The target is a CENP-V/GFA domain-containing protein from Oceanospirillales.

Target sequence: MTLTCTCHCGNVEITLPQLPETAVSCNCSICRRLGTWWTKYEKADVSIVFNQQPSVGYIWGDRCIEFQHCPICACVTHYTGTSNYPSTQVAINVRLLSLSEQQNIHIRHFDGADSWTFLDE

Starting binder: NEEEERRRRLERLMRIFRRAPARHSNKLEELKKVMREYKDEIRSLSLEELRELVDRVFEAADAFFFGGAGIVKERLQKVVDTGDWEYFDELIQ

All structures and outcomes here are computed rather than measured, with each replacement's effect inferred from a prediction of the complex.

What does F64A do in the binder's loop after helix 3?

Prediction: Computed binding goes down sharply. The phenylalanine rests against target V24 and W38, whereas alanine meets only target F110, and binder E59 loses its salt bridge to target R108. A methyl group is probably too small for this hydrophobic patch.

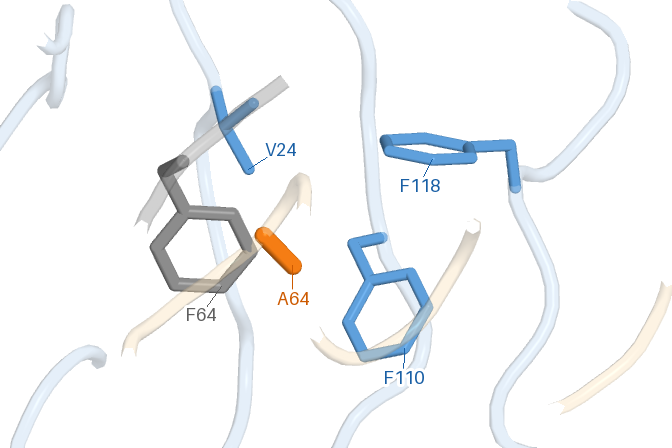
F64A near target V24, F110 and F118, with the old side chain overlaid in gray, the new one in orange and target residues in blue. The close-ups each come from a single predicted structure, whose polar contacts are dashed; the text follows the consensus of the predictions, so the two can differ.

How does a histidine fare there, in F64H?

Prediction: The modelled interface deteriorates. Histidine retains target V24 and W38, adding contact with C26 and a backbone hydrogen bond to Y79. Its ring seems to fill the site better than alanine, but is more polar than phenylalanine's.

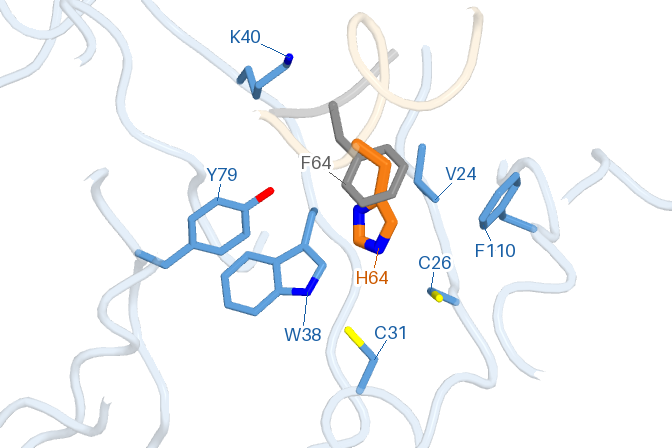
F64H among target V24, C26, W38 and Y79.

What happens next door in the binder, with F65N?

Prediction: This mutant is predicted to weaken binding greatly. Phenylalanine lies against target I65, Y79, T80, G81, Y85 and S87, while the small, polar asparagine only grazes target K40, which likely explains the loss.

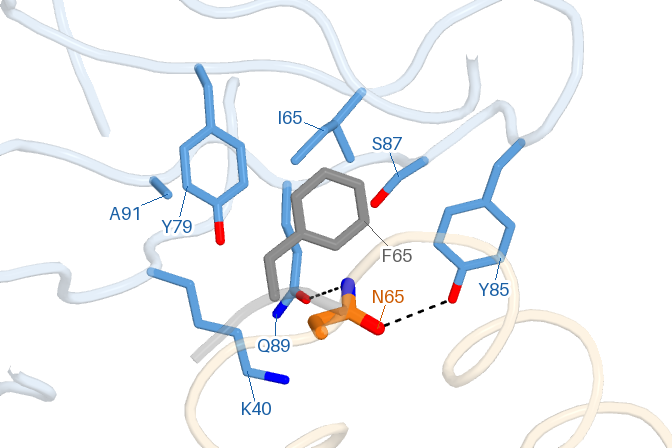
F65N with target K40, I65, Y79 and Y85.

What follows from A60Y, in binder helix 3?

Prediction: Computed binding drops steeply. Alanine nestles against target F110 and F118, perhaps leaving no room for a ring. The mutant cannot be placed reliably, so its contacts are unknown.

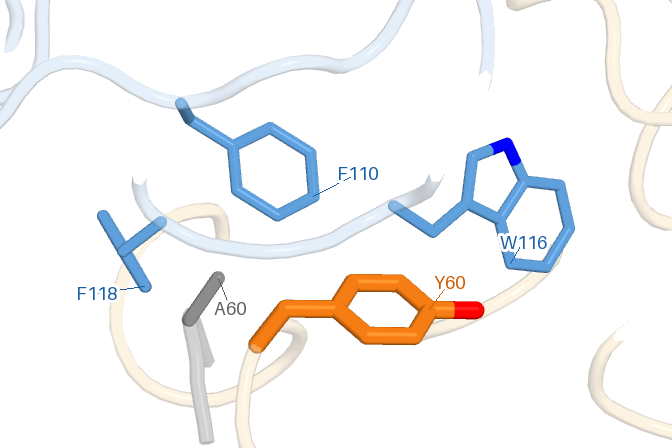
A60Y beside target F110, W116 and F118.

Back in the binder's loop, what does F65E do?

Prediction: It is predicted to diminish binding. Glutamate merely brushes target K40, I65 and Y79. As with asparagine, a polar group appears to be a poor substitute for hydrophobic packing.

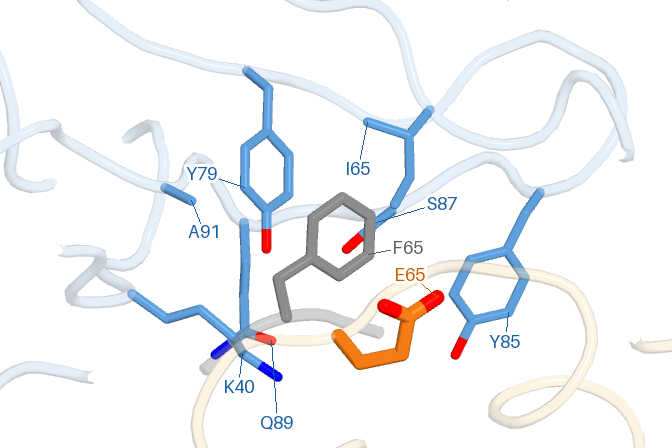
F65E with target K40, I65, Y79 and Y85.

How does the binder respond to D62Y, in helix 3?

Prediction: The modelled interface deteriorates severely. The aspartate has only glancing contact with target K40, and the mutant's placement is uncertain. The contacts do not explain so large a change, though a lost charge attraction may contribute.

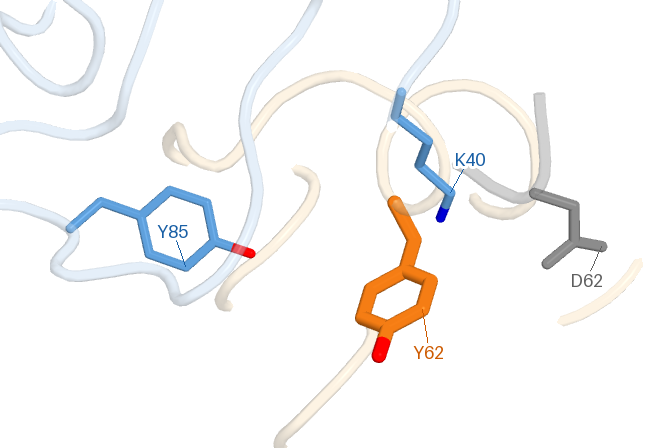
D62Y overlaid on the earlier pose, near target K40 and Y85.

What about leucine in the binder's loop, with F65L?

Prediction: Computed binding is essentially unchanged. Leucine keeps the backbone hydrogen bond to target Y79 and sits against Y79, T80, Y85 and Q89, suggesting that hydrophobic bulk matters more than aromaticity here. The starting binder remains the best design so far.

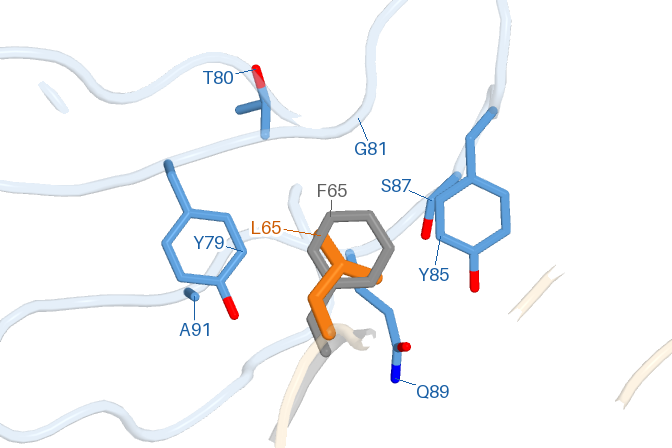
F65L among target Y79, T80, Y85 and Q89.

What is the effect of E74Q, in binder helix 4?

Prediction: This replacement is predicted to weaken binding. Glutamate touches target Y85 and hydrogen-bonds to it, while glutamine makes no lasting contact. A carboxylate is plausibly the better acceptor for the tyrosine hydroxyl.

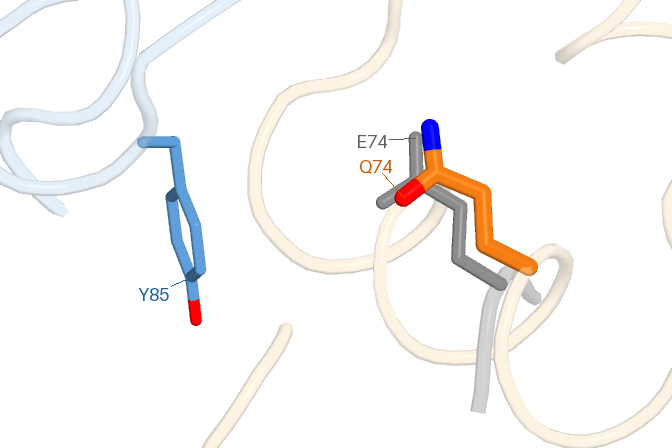
E74Q beside target Y85.

What do P21A and V34A, in binder helices 1 and 2, do together?

Prediction: Computed binding goes up. Binder position 21 touches target W116 before and after, and position 34 has no stable target contact either way. Around that tryptophan, binder K27 gains contact, V57 trades packing for a backbone hydrogen bond, and F58 loses contact. Removing proline may relax helix 1, but neither replacement is tested alone. Both are carried forward.

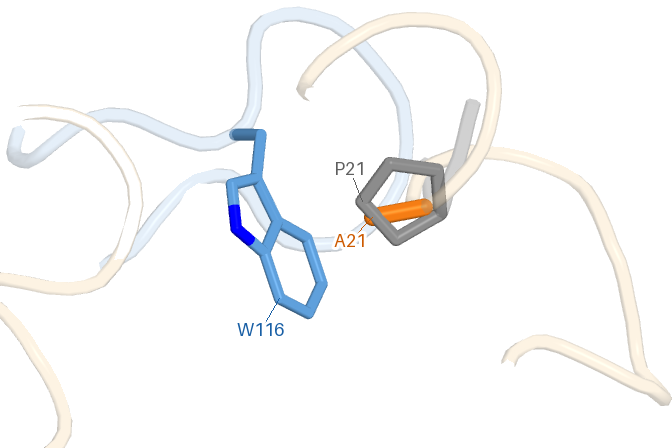
P21A beside target W116.

On this new background, how does G70V in binder helix 4 fare?

Prediction: The modelled interface deteriorates. Valine presses on target Y85, which glycine only skims, but binder V57 loses its backbone hydrogen bond to target W116. The branched side chain may shift how the binder sits.

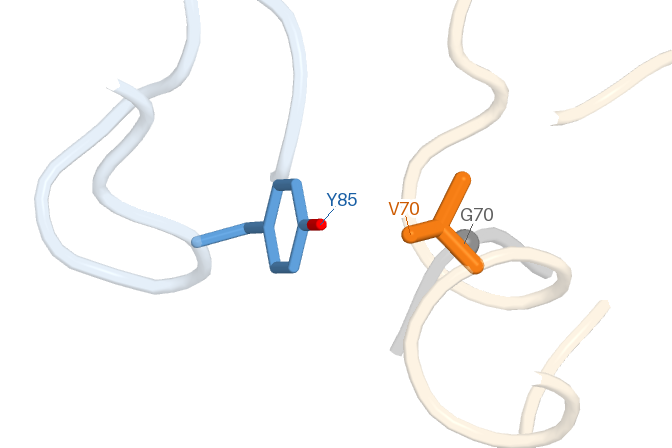
G70V next to target Y85.

What comes of pairing R18K with A22W in binder helix 1?

Prediction: Computed binding falls a long way. Beforehand, the arginine lies along target W116 and T117, and the alanine against target D114. The mutant has no dependable placement. Tryptophan may crowd this target loop, but the two effects cannot be separated.

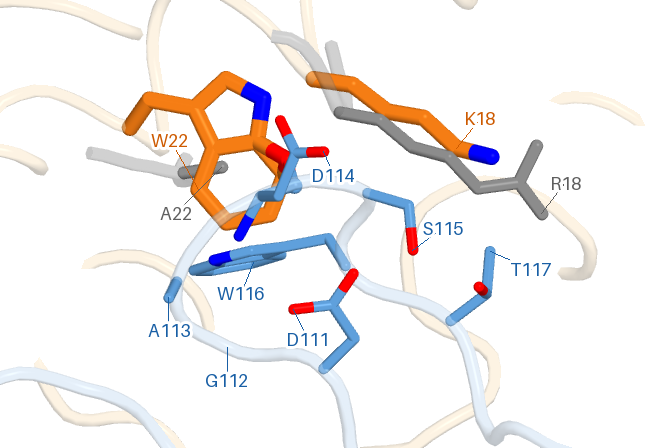
R18K and A22W along the target loop from D111 to T117.

What does E59D do in binder helix 3?

Prediction: It is predicted to diminish binding. The salt bridge to target R108 survives, but packing against target F118 disappears. Glutamate's extra methylene seems to matter alongside its charge.

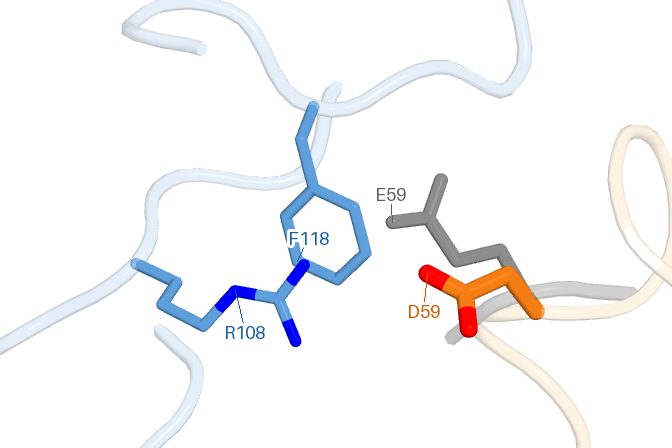
E59D with target R108 and F118.

How does D62L, in the same binder helix, turn out?

Prediction: Computed binding goes down. Leucine, like aspartate, scarcely reaches target K40, while binder F65 loses contact with target T80, Q89 and V90. Together with D62Y, this hints that a small acidic residue suits the lysine's neighborhood.

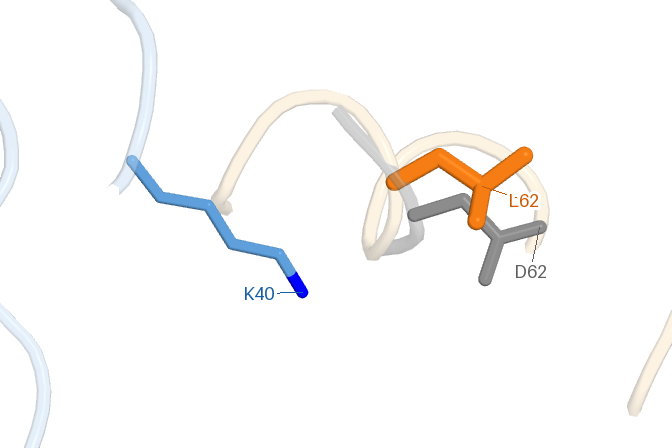
D62L near target K40.

And one position along the binder, what about A63I?

Prediction: The modelled interface improves. Alanine makes only faint contacts, whereas isoleucine settles against target A23 and V24 and forms a hydrogen bond between its backbone and that of target K40. The larger hydrophobic group probably fills spare room beside these strands. A63I joins the best design so far.

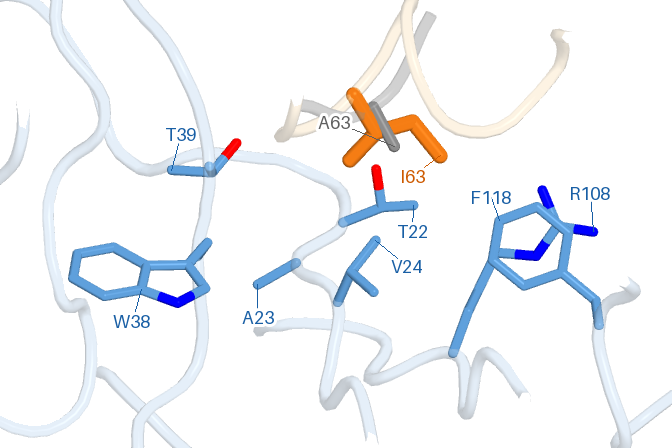
A63I among target T22, A23, V24 and W38.

What happens with F66D, in the binder's loop?

Prediction: This mutant is predicted to weaken binding. The phenylalanine has no persistent target contact in this background, and aspartate just grazes target Y85. The cost may be indirect, since binder I63 loses its contact with target A23 and its backbone bond to target K40.

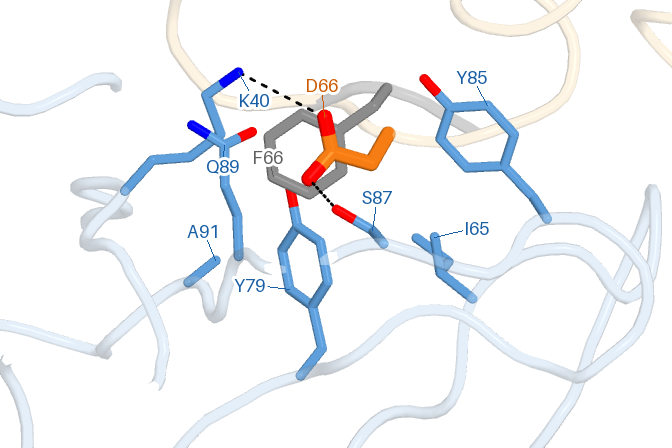
F66D with target K40, Y79 and Y85.

How does A22Y in binder helix 1 fare?

Prediction: Computed binding declines. Tyrosine adds target A113 to the existing D114 contact, but binder V57 gives up its backbone hydrogen bond to target W116 for packing. The added bulk may nudge this target loop.

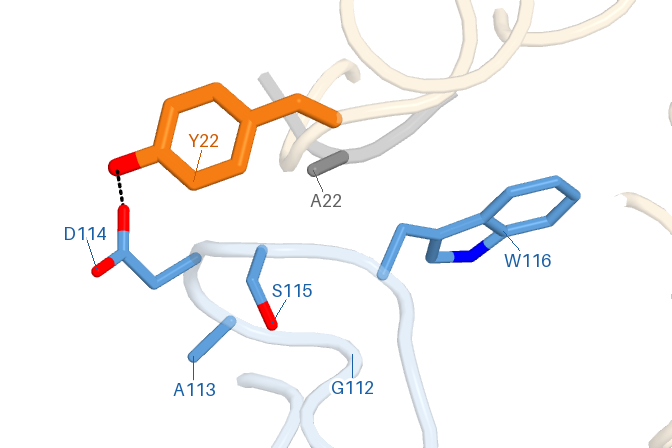
A22Y beside target A113, D114 and W116.

What does E74D do in binder helix 4?

Prediction: It is predicted to boost binding. Aspartate preserves both the packing and the hydrogen bond with target Y85, while binder F65 exchanges target I65 for A91. A shorter, less flexible acid may hold the tyrosine more easily, though the contacts leave the reason open. E74D is kept.

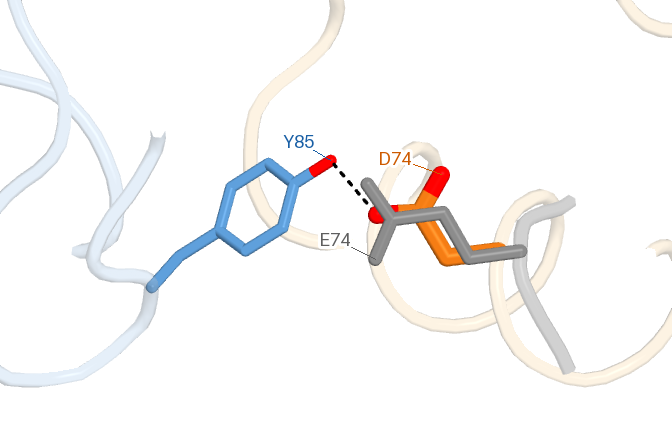
E74D beside target Y85.

What is the effect of A22D in binder helix 1?

Prediction: The modelled interface deteriorates drastically. Alanine here touches target D114 and W116, while aspartate hardly reaches target A113. Binder R18 also loses its hydrogen bond to the backbone of target W116, and binder S25 leaves target W60. Repulsion from target D114 is a likely cause.

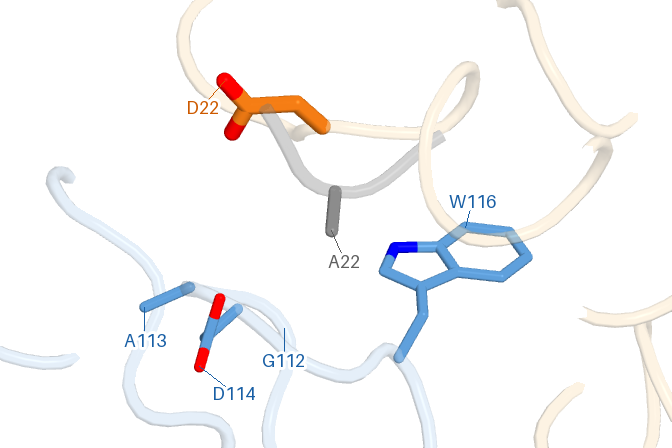
A22D near target A113, D114 and W116.

The best design overall carries P21A, V34A, A63I and E74D. Its interface is modelled with confidence, and its computed binding is far above that of the starting binder.

Final binder: NEEEERRRRLERLMRIFRRAAARHSNKLEELKKAMREYKDEIRSLSLEELRELVDRVFEAADIFFFGGAGIVKDRLQKVVDTGDWEYFDELIQ

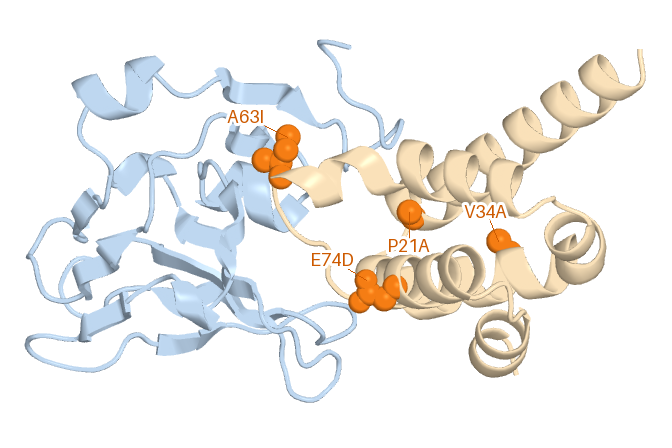
The final complex, with the target in pale blue, the binder in pale orange and the replaced side chains as orange spheres.

The predictions favor a hydrophobic stretch of binder against the target's strands: isoleucine at 63 by target A23 and V24, phenylalanine at 64 on target V24 and W38, and phenylalanine or leucine at 65 by target Y79 and T80. They also favor acids at particular binder positions: glutamate at 59 to reach target R108 and F118, aspartate at 62 near target K40, and preferably aspartate at 74 for target Y85.

Along the target segment from F110 to F118, small side chains fare best at binder positions 22 and 60, both alanine. Target W116 is surrounded by binder residues including R18, A21, V57 and F66, though A21 is supported only in combination with A34. The predictions argue against large rings at binder positions 22 and 60, aspartate at 22 or 66, small or polar replacements at 64 and 65, valine in place of G70, and removing the charge at 62 or 74.